# An Arc-like Protein and Its Minibinder, Substitution by Substitution

## The surface under the binder

Let us start with the ground the binder covers. It is a mixed surface on the target: a greasy patch along one helix, a strand edge lined with acidic side chains, and a loop that offers both backbone and charge. The target is an Arc-like DNA binding domain-containing protein from Enterobacterales, and the binder is a minibinder of 64 residues. Everything I describe, structures and outcomes alike, is computed by a prediction model, and no experiment has confirmed any of it.

Target sequence: MSREDPQLRIRLPIELKERIEDAAKSNNRSMNAEIVKRLDTSFLSEIKDDEVISAHEAMKMAENAKEEISGIIFKRTFEEINKKARMGHKEFCIELNDLELEHLTLADFNASLEKTLTRLNELGYVVPEKSVDGGGFLVRIPDNKN

Starting binder sequence: MNLNPSNPGLRIMRRVVQEGVPPPSMKRPITPELFEEISRELHRYVDGEISDEEFDAFVRRVLQ

Predicted structure:
């Protein structure tokens, strides 16, 4: 079975065919390459009607996102701890840069971390307050006390 | 709870220590000696042993 690109046959109005031929010649490429380029480019500007939302709808999405973001941070934190503790690590860096938390209001930023930081403290971990920002935080297993 | 969402120097240095890879803004390689210095200063900072101003000055020096 060939791994070649699939073929498509289409009929073009003569005027459009001539315009594409002229563009292909001007751009120093085949008719096929010119058509592919123009179709690819046209999809870059395409947006579906259901992706064009009102400010009211966007506000509702933002309000609903608070619980989702909190849950993502919680899950990621304990997944990383489980992974790295099995390797013998006693300090864990939790990476949150992809969530862009610095763009939240201060209140929403604090709320996004609250469940996780509270639970870490309850479980005996230490999170140095100065290690925390929108990009992540450090989690430590404290040394035994004598 | 009053956490600071934006501390760019902290973000950069925490990632360097975790990954061992220079950030895009850093124009020189991380030698073992530089890595140890970065790790030490980051830990001093998060433990409250140096001020925000001292840490920021360190970060600027490393990234120039």
């Amino acid at each position: 079975m060939s791994r070649e690109d699939p073929q498509l046959r289409i009929r073009l109005p003569i005027e459009l065919k001539e315009r594409i031929e002229d563009a292909a010649k001007s751009n120093n490429r085949s008719m096929n390459a010119e058509i592919v380029k123009r179709l690819d480019t046209s999809f870059l500007s395409e947006i579906k009607d259901d992706e064009v939302i009102s400010a009211h709808e966007a506000m509702k999405m933002a309000e609903n996102a608070k619980e989702e973001i909190s849950g993502i941070i919680f899950k990621r934190t304990f997944e990383e701890i489980n992974k790295k503790a099995r390797m013998g690590h006693k300090e864990f860096c939790i990476e949150l840069n992809d969530l862009e938390l610095e763009h939240l209001t201060l209140a929403d930023f604090n709320a996004s971390l609250e469940k996780t930081l509270t639970r870490l403290n309850e479980l005996g971990y230490v999170v140095p307050e100065k290690s925390v920002d929108g990009g992540g935080f450090l989690v430590r297993i404290p040394d035994n006390k004598n | 709870m009053n956490l600071n969402p934006s501390n760019p120097g902290l973000r950069i240095m925490r990632r360097v220590v975790q990954e061992g890879v220079p950030p895009p803004s850093m124009k020189r390689p991380i030698t073992p000696e530089l890595f140890e210095e970065i790790s030490r200063e980051l830990h001093r900072y998060v433990d409250g042993e140096i001020s925000d101003e001292e840490f920021d000055a360190f970060v600027r020096r490393v990234l120039q």

On the target, Leu106, Phe109, Leu113 and Leu117 make the greasy patch, with Asn110 and Glu114 beside them. Glu91, Phe92, Cys93 and Glu95 lie on a strand, and Leu138 and Arg140 on another. Asp133 and Gly134 sit in the loop, close to Lys130 and Ser131.

The binder meets this surface in three places. Its first residues run as a loop over the greasy patch. Its first helix crosses the loop and reaches the strands, with Arg14 forming a salt bridge with target Asp133. Its second helix brings Asp47 to target Arg140. Each step below changes one binder residue in the best design so far, so try guessing the outcome before reading on.

## Ile12Arg

Ile12 is in the binder's first helix and has no steady contact with the target. The substitution swaps a greasy side chain for a long, positively charged one.

Binding to the target is what is examined for the Ile12Arg variant, and the predicted result is a loss relative to the running best. The starting design stays in place. Arg12 finds no steady target contact either, while nearby Asn7 loses its backbone hydrogen bond to target Asp133 and Arg11 loses its salt bridge with the same residue. A plausible reading is that a charge here disturbs the binder itself, though the contacts alone cannot prove it.

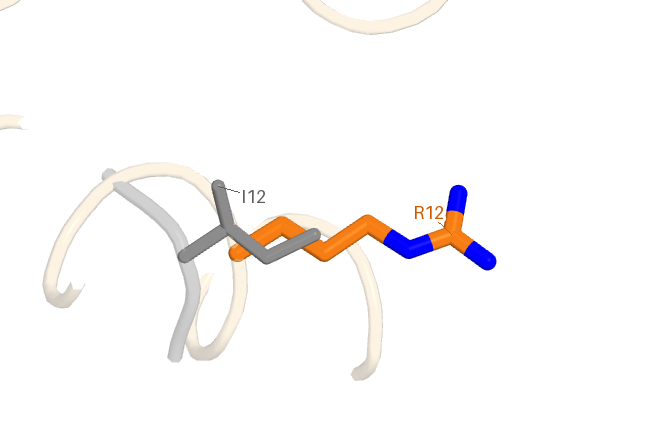
Close-up of Ile12Arg, with the old side chain in gray and the new one in orange; target residues would be blue, but none is close enough to be drawn. Here and below, any dashes link polar atoms that lie close in one sampled model; some don't hold up in repeat predictions, and the text doesn't count them.

## Glu19Leu

Glu19 sits further along the same helix, also without a steady target contact. Here an acidic side chain becomes a greasy one.

From what the model says, Glu19Leu likely has no effect on binding, so the starting design is kept. Leu19 makes no steady contact of its own. Binder Arg15 does gain a salt bridge with target Glu95, perhaps because a competing negative charge next door is gone, but Leu3 no longer packs against target Glu129.

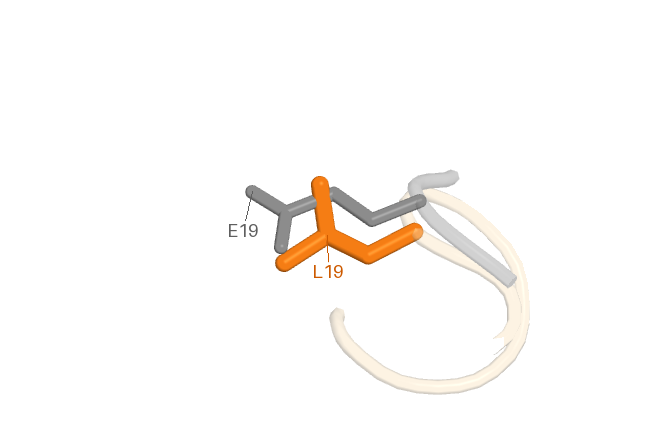
Close-up of Glu19Leu, with no target residue close enough to be drawn.

## Gln18Trp

Next door is Gln18, which packs on target Cys93 at the strand. The substitution replaces a polar side chain with a large aromatic one.

The complex between the target and the Gln18Trp variant is predicted to bind more tightly than the running best, so Trp18 is carried forward. It now packs on target Glu91, Phe92, Cys93 and Leu138, where glutamine reached only Cys93. The likely reason is size and greasiness: a broad aromatic side chain can cover more of this partly hydrophobic strand surface.

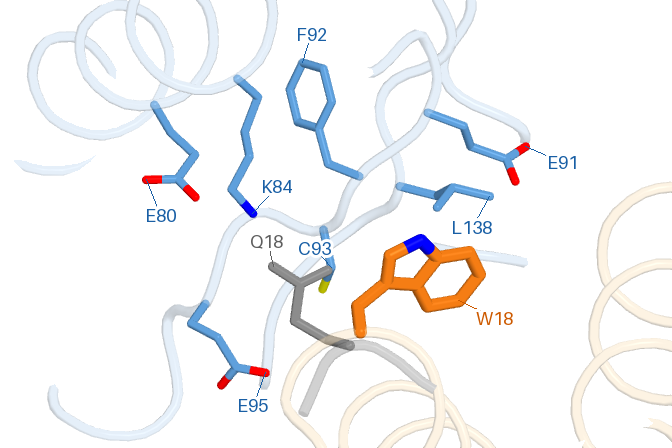
Close-up of Gln18Trp, with target residues including Glu91, Phe92, Cys93 and Leu138.

## Leu10Ala

Leu10 is near the start of the first helix, packed on target Ser131 and Asp133. Alanine keeps the greasy character but removes most of the side chain.

Leu10Ala is expected to weaken binding, and the Trp18 design remains the best so far. Ala10 keeps only a faint touch on Asp133. Arg14, one turn along the binder's helix, also loses its hydrogen bond to the backbone of target Gly135. The simplest inference is that alanine is too small to fill the space leucine occupied.

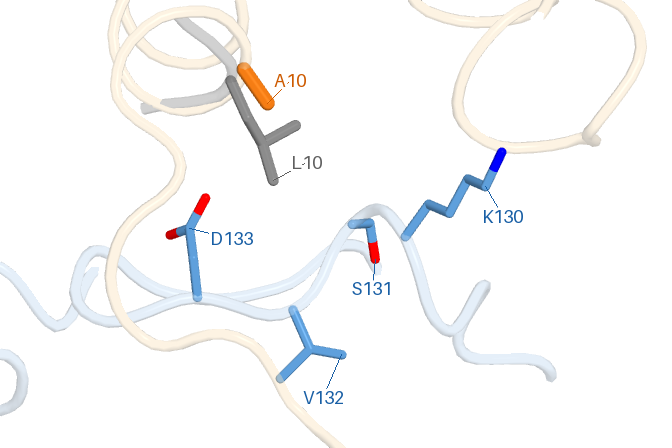
Close-up of Leu10Ala, with target residues Lys130, Ser131, Val132 and Asp133.

## Leu10Met

The same position again, with the same leucine contacts on target Ser131 and Asp133. This time the replacement is methionine, greasy and similar in bulk to leucine.

Binding to the target is what is examined for the Leu10Met variant, and the predicted result is parity with the running best. Leucine stays. Met10 still packs on Ser131, though no longer on Asp133, and binder Leu3 and Pro5 pick up a few extra contacts. Set beside alanine, this suggests that position 10 needs greasy bulk more than it needs leucine in particular.

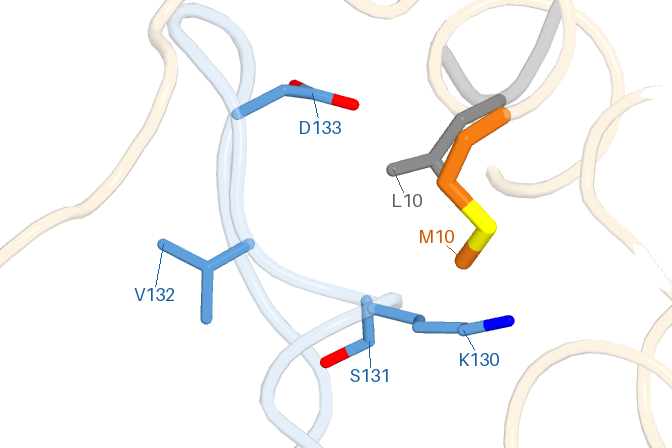
Close-up of Leu10Met, with target residues Lys130, Ser131, Val132 and Asp133.

## Leu3Glu

Now to the binder's opening loop. Leu3 packs on target Phe109, Leu113 and Val132, in the middle of the greasy patch. Glutamate puts a negative charge there.

From what the model says, Leu3Glu likely diminishes binding, and by a large margin. The substitution is dropped. Glu3 retains only a slight brush with target Leu106, and binder Met1 lets go of Asn110 and Glu114. The probable reason is that a charged side chain gains nothing from greasy neighbors, and acidic target residues nearby would make a negative one still less welcome.

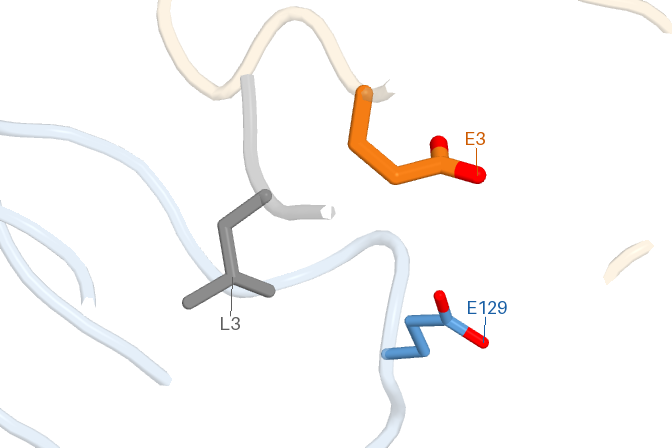
Close-up of Leu3Glu, with the old binder laid onto the new pose and target residue Glu129 drawn.

## Asn4Ile

Asn4 follows in the loop and makes only light contact with target Phe109, Val132, Asp133 and Gly134. Isoleucine is greasy and branched, and it follows a leucine that already packs on the target.

The complex between the target and the Asn4Ile variant is predicted to bind less tightly than the running best, so Asn4 stays. The new contacts look generous: Ile4 packs on target Glu102, Leu104, Thr105, Leu106 and Phe109. But Leu3 loses Phe109, and Met1 loses Asn110 and Glu114. It seems that the newcomer gains its contacts at its neighbors' expense, a reminder that more contact at one residue need not mean a better interface.

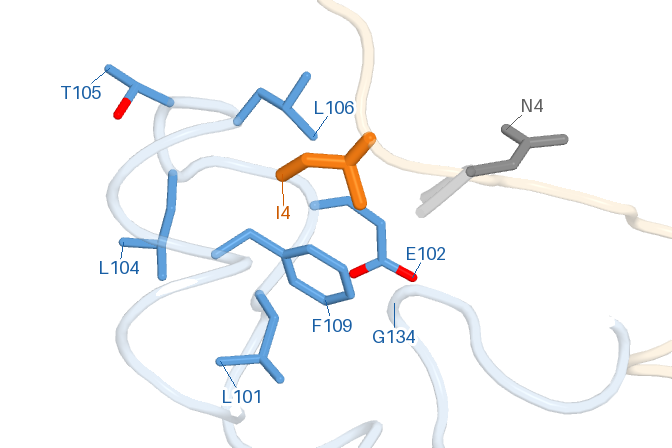
Close-up of Asn4Ile, with the old binder laid onto the new pose and target residues including Glu102, Leu104, Leu106 and Phe109.

## Leu3Lys

Back to Leu3 and its packing on target Phe109, Leu113 and Val132. The charge introduced this time is positive, with acidic Glu129 of the target not far away.

Leu3Lys is expected to weaken binding, and the best design so far is unchanged. Lys3 only grazes Leu106, Phe109 and Glu129, and Met1 again loses its packing on Asn110 and Glu114. An attractive charge nearby apparently does not make up for the lost greasy packing.

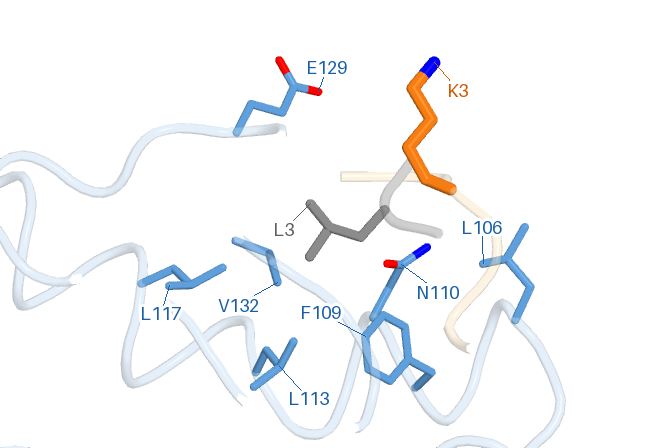
Close-up of Leu3Lys, with target residues including Phe109, Leu113, Glu129 and Val132.

## Arg11Ser

Arg11, in the first helix, hydrogen bonds to target Asn97 and forms a salt bridge with target Glu102. Serine is short and uncharged, so it cannot keep that salt bridge.

Binding to the target is what is examined for the Arg11Ser variant, and the predicted result is parity with the running best. Arg11 is retained. Ser11 barely reaches Asn97 and Asp133, while Leu3 gains packing on Asn110 and Glu129. Perhaps those gains offset the loss; in any case, the model does not seem to depend on this salt bridge.

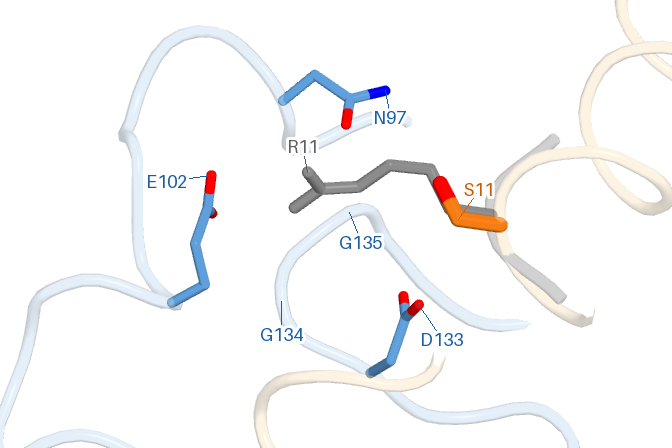
Close-up of Arg11Ser, with target residues including Asn97, Glu102 and Asp133.

## Asp47Phe

On the binder's second helix, Asp47 forms a salt bridge with target Arg140. Phenylalanine trades that negative charge for an aromatic ring.

From what the model says, Asp47Phe likely diminishes binding, so Asp47 stays. Phe47 is not idle, since it packs on target Pro128, Leu138 and Arg140. The salt bridge is gone, however, and Trp18 loses its packing on Glu91. A reasonable inference is that the basic Arg140 is better served by an opposite charge than by a ring.

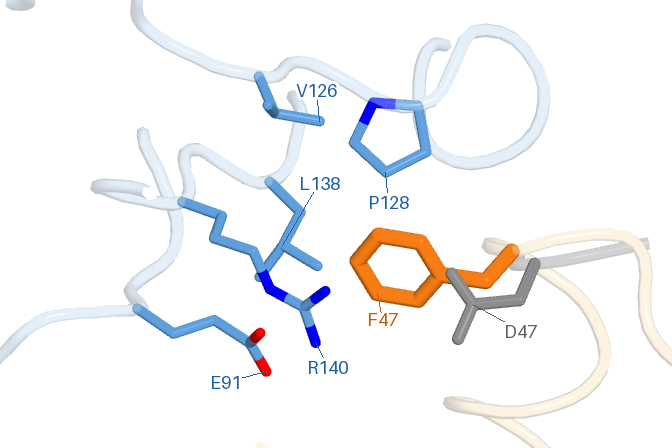
Close-up of Asp47Phe, with target residues including Pro128, Leu138 and Arg140.

## Glu19Leu, beside Trp18

This substitution has appeared before, but its neighbor is now tryptophan. In this setting Glu19 packs on target Glu95, placing two negative charges close together. Leucine removes one of them.

The complex between the target and the Glu19Leu variant is predicted to bind more tightly than the running best, so Leu19 joins Trp18 in the design carried forward. Leu19 still packs on Glu95, and binder Arg15 gains a salt bridge with that same residue. Relief of like-charge repulsion is the likely reason. The earlier parity beside Gln18 shows that the benefit depends on context.

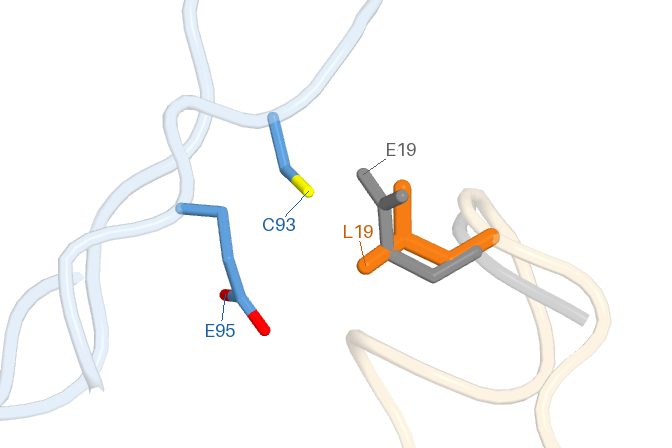
Close-up of Glu19Leu beside Trp18, with target residues Cys93 and Glu95.

## Leu3His

Position 3 once more. Leu3 packs on target Phe109, Leu113 and Val132, and its backbone hydrogen bonds to Asn110. Histidine brings a ring, but a polar one.

Leu3His is expected to weaken binding, and leucine is kept. His3 holds on to Phe109, Val132 and the backbone hydrogen bond, but loses Leu113. Elsewhere, Met1 loses Glu114 and Pro5 loses Leu106. Polarity in a greasy pocket is the likely problem.

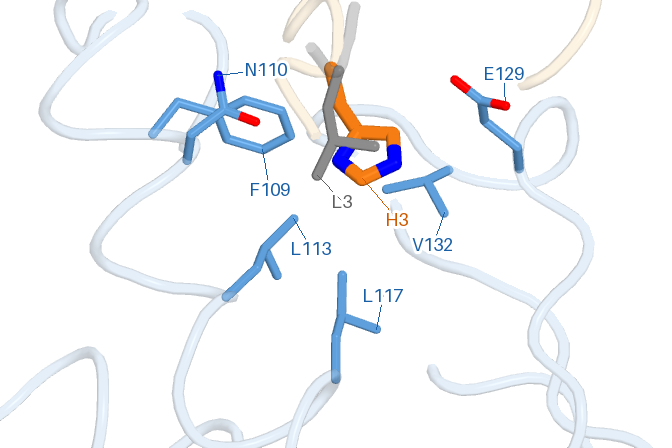
Close-up of Leu3His, with target residues including Phe109, Asn110, Leu113 and Val132.

## Leu3Tyr

The same leucine, with the same contacts, now gives way to tyrosine: a larger aromatic ring carrying one hydroxyl group.

Binding to the target is what is examined for the Leu3Tyr variant, and the predicted result is parity with the running best. Leu3 remains. Tyr3 keeps the backbone hydrogen bond to Asn110 and packs on Leu117, Glu129 and Val132 in place of Phe109 and Leu113. Its mostly greasy ring probably finds enough packing of its own to compensate.

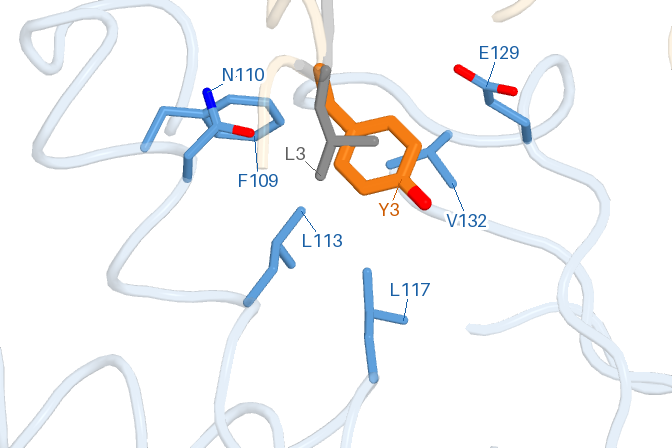
Close-up of Leu3Tyr, with target residues including Asn110, Leu117, Glu129 and Val132.

## Trp18Phe

Trp18 packs on target Glu91, Phe92, Cys93 and Leu138. Phenylalanine is still aromatic, but smaller and without the ring nitrogen.

From what the model says, Trp18Phe likely enhances binding, so Phe18 replaces Trp18 in the design carried forward. Phe18 packs on exactly the same four target residues. The contacts therefore do not explain the gain; a better fit for the smaller ring is possible, but that is a guess.

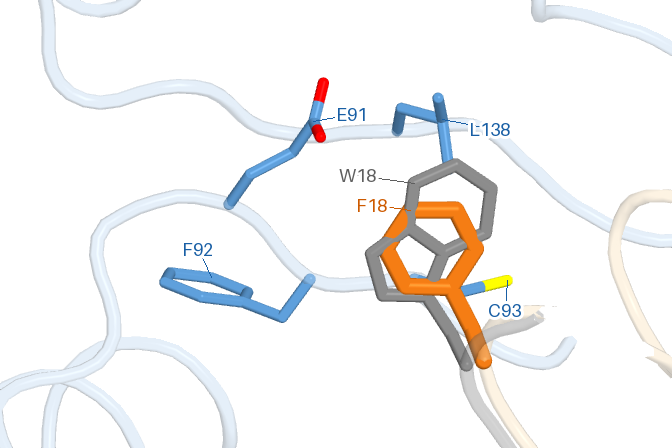
Close-up of Trp18Phe, with target residues Glu91, Phe92, Cys93 and Leu138.

## Asn4Met

Asn4 still makes its light contacts with target Phe109, Val132, Asp133 and Gly134. Methionine is greasy like isoleucine, but unbranched and more flexible.

The complex between the target and the Asn4Met variant is predicted to bind less tightly than the running best, and Asn4 stays. Met4 touches the same four residues just as lightly, while Phe18 loses its packing on Phe92. Little here accounts for the drop, beyond the observation that a greasy side chain gains no firm packing at this spot.

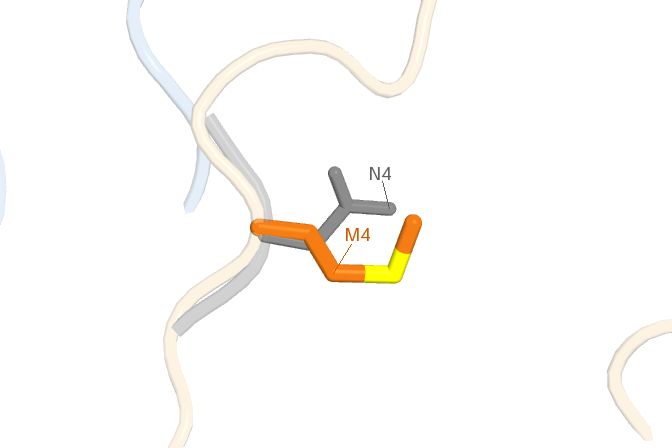
Close-up of Asn4Met, with no target residue close enough to be drawn.

## Met1Arg

Met1 hydrogen bonds to target Asn110 through its backbone and packs on Glu114. Arginine offers a positive charge to that acidic residue.

Met1Arg is expected to leave binding as is, so Met1 is kept. Arg1 does form a salt bridge with Glu114 and packs on Leu117, but the backbone hydrogen bond to Asn110 is no longer seen. Gain and loss may simply cancel.

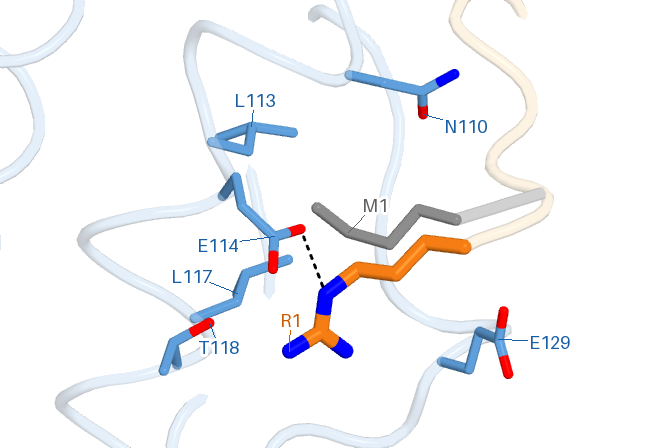
Close-up of Met1Arg, with target residues including Asn110, Glu114 and Leu117.

## Arg15His

Arg15 packs on target Glu95 and forms a salt bridge with it. Histidine is shorter and carries a positive charge far less reliably.

Binding to the target is what is examined for the Arg15His variant, and the predicted result is a loss relative to the running best. Arg15 stays. His15 hydrogen bonds to Glu95 and Asn97, yet the salt bridge is gone. The likely lesson is that Glu95 favors a full positive charge over a polar partner.

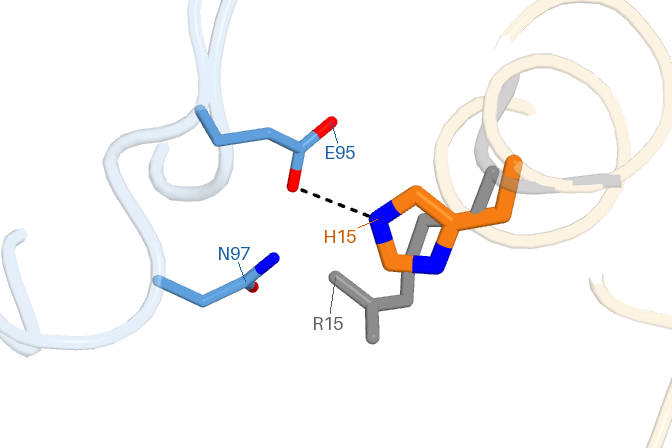
Close-up of Arg15His, with target residues Glu95 and Asn97.

## Asn7His

Asn7, in the loop leading to the first helix, hydrogen bonds to target Asp133 through its backbone. Histidine changes the side chain but leaves that backbone group available.

From what the model says, Asn7His likely has no effect on binding, and Asn7 is retained. His7 keeps the backbone hydrogen bond and adds packing on Asp133. Since the main contact comes from the backbone, it makes sense that the side chain matters little.

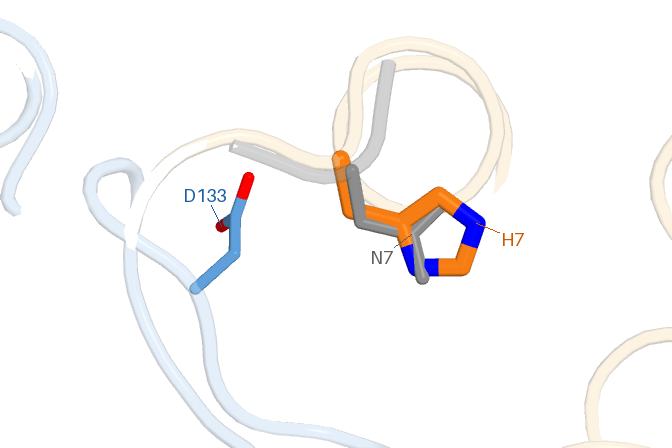
Close-up of Asn7His, with target residue Asp133.

## The design that stands at the end

The overall best is the starting design with Gln18Phe + Glu19Leu, where position 18 passed through tryptophan on the way. The model ranks it far better than the start for predicted binding.

Final binder sequence: MNLNPSNPGLRIMRRVVFLGVPPPSMKRPITPELFEEISRELHRYVDGEISDEEFDAFVRRVLQ

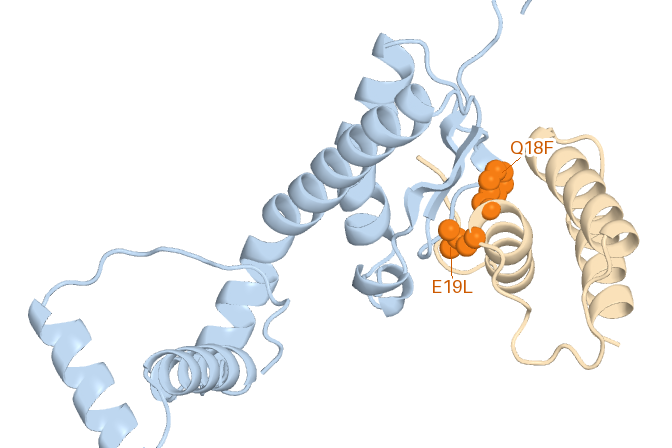
The whole final complex, with the target in pale blue, the binder in pale orange and the side chains that differ from the start as orange spheres.

## What this target wants from a binder

Take these as what the predictions favor, not as proven rules.

At position 18, facing target Phe92, Cys93 and Leu138, they favor an aromatic side chain: tryptophan over glutamine, and phenylalanine over tryptophan.

Around target Glu95, they favor a positive charge and no nearby negative one. Arg15 does better than histidine, and Leu19 does better than glutamate once position 18 is aromatic. Beside Gln18, that same leucine brought no clear change.

Over the greasy patch, position 3 wants a large, mostly hydrophobic side chain. Leucine and tyrosine come out level, histidine and lysine fall behind, and glutamate is much worse. Position 10 likewise wants greasy bulk: leucine or methionine, not alanine.

At target Arg140, a negative charge such as Asp47 is favored over phenylalanine.

Avoid greasy replacements for Asn4, since both isoleucine and methionine lose ground, and avoid a charge at position 12, even though it does not touch the target. Positions 1, 7 and 11 tolerate the single changes tried there, so they are places to adjust other properties.

Other contacts, including Arg14 with target Asp133, were never varied, so their importance remains open. The broader habit to take away is to ask what a new side chain costs its neighbors, as well as what it touches.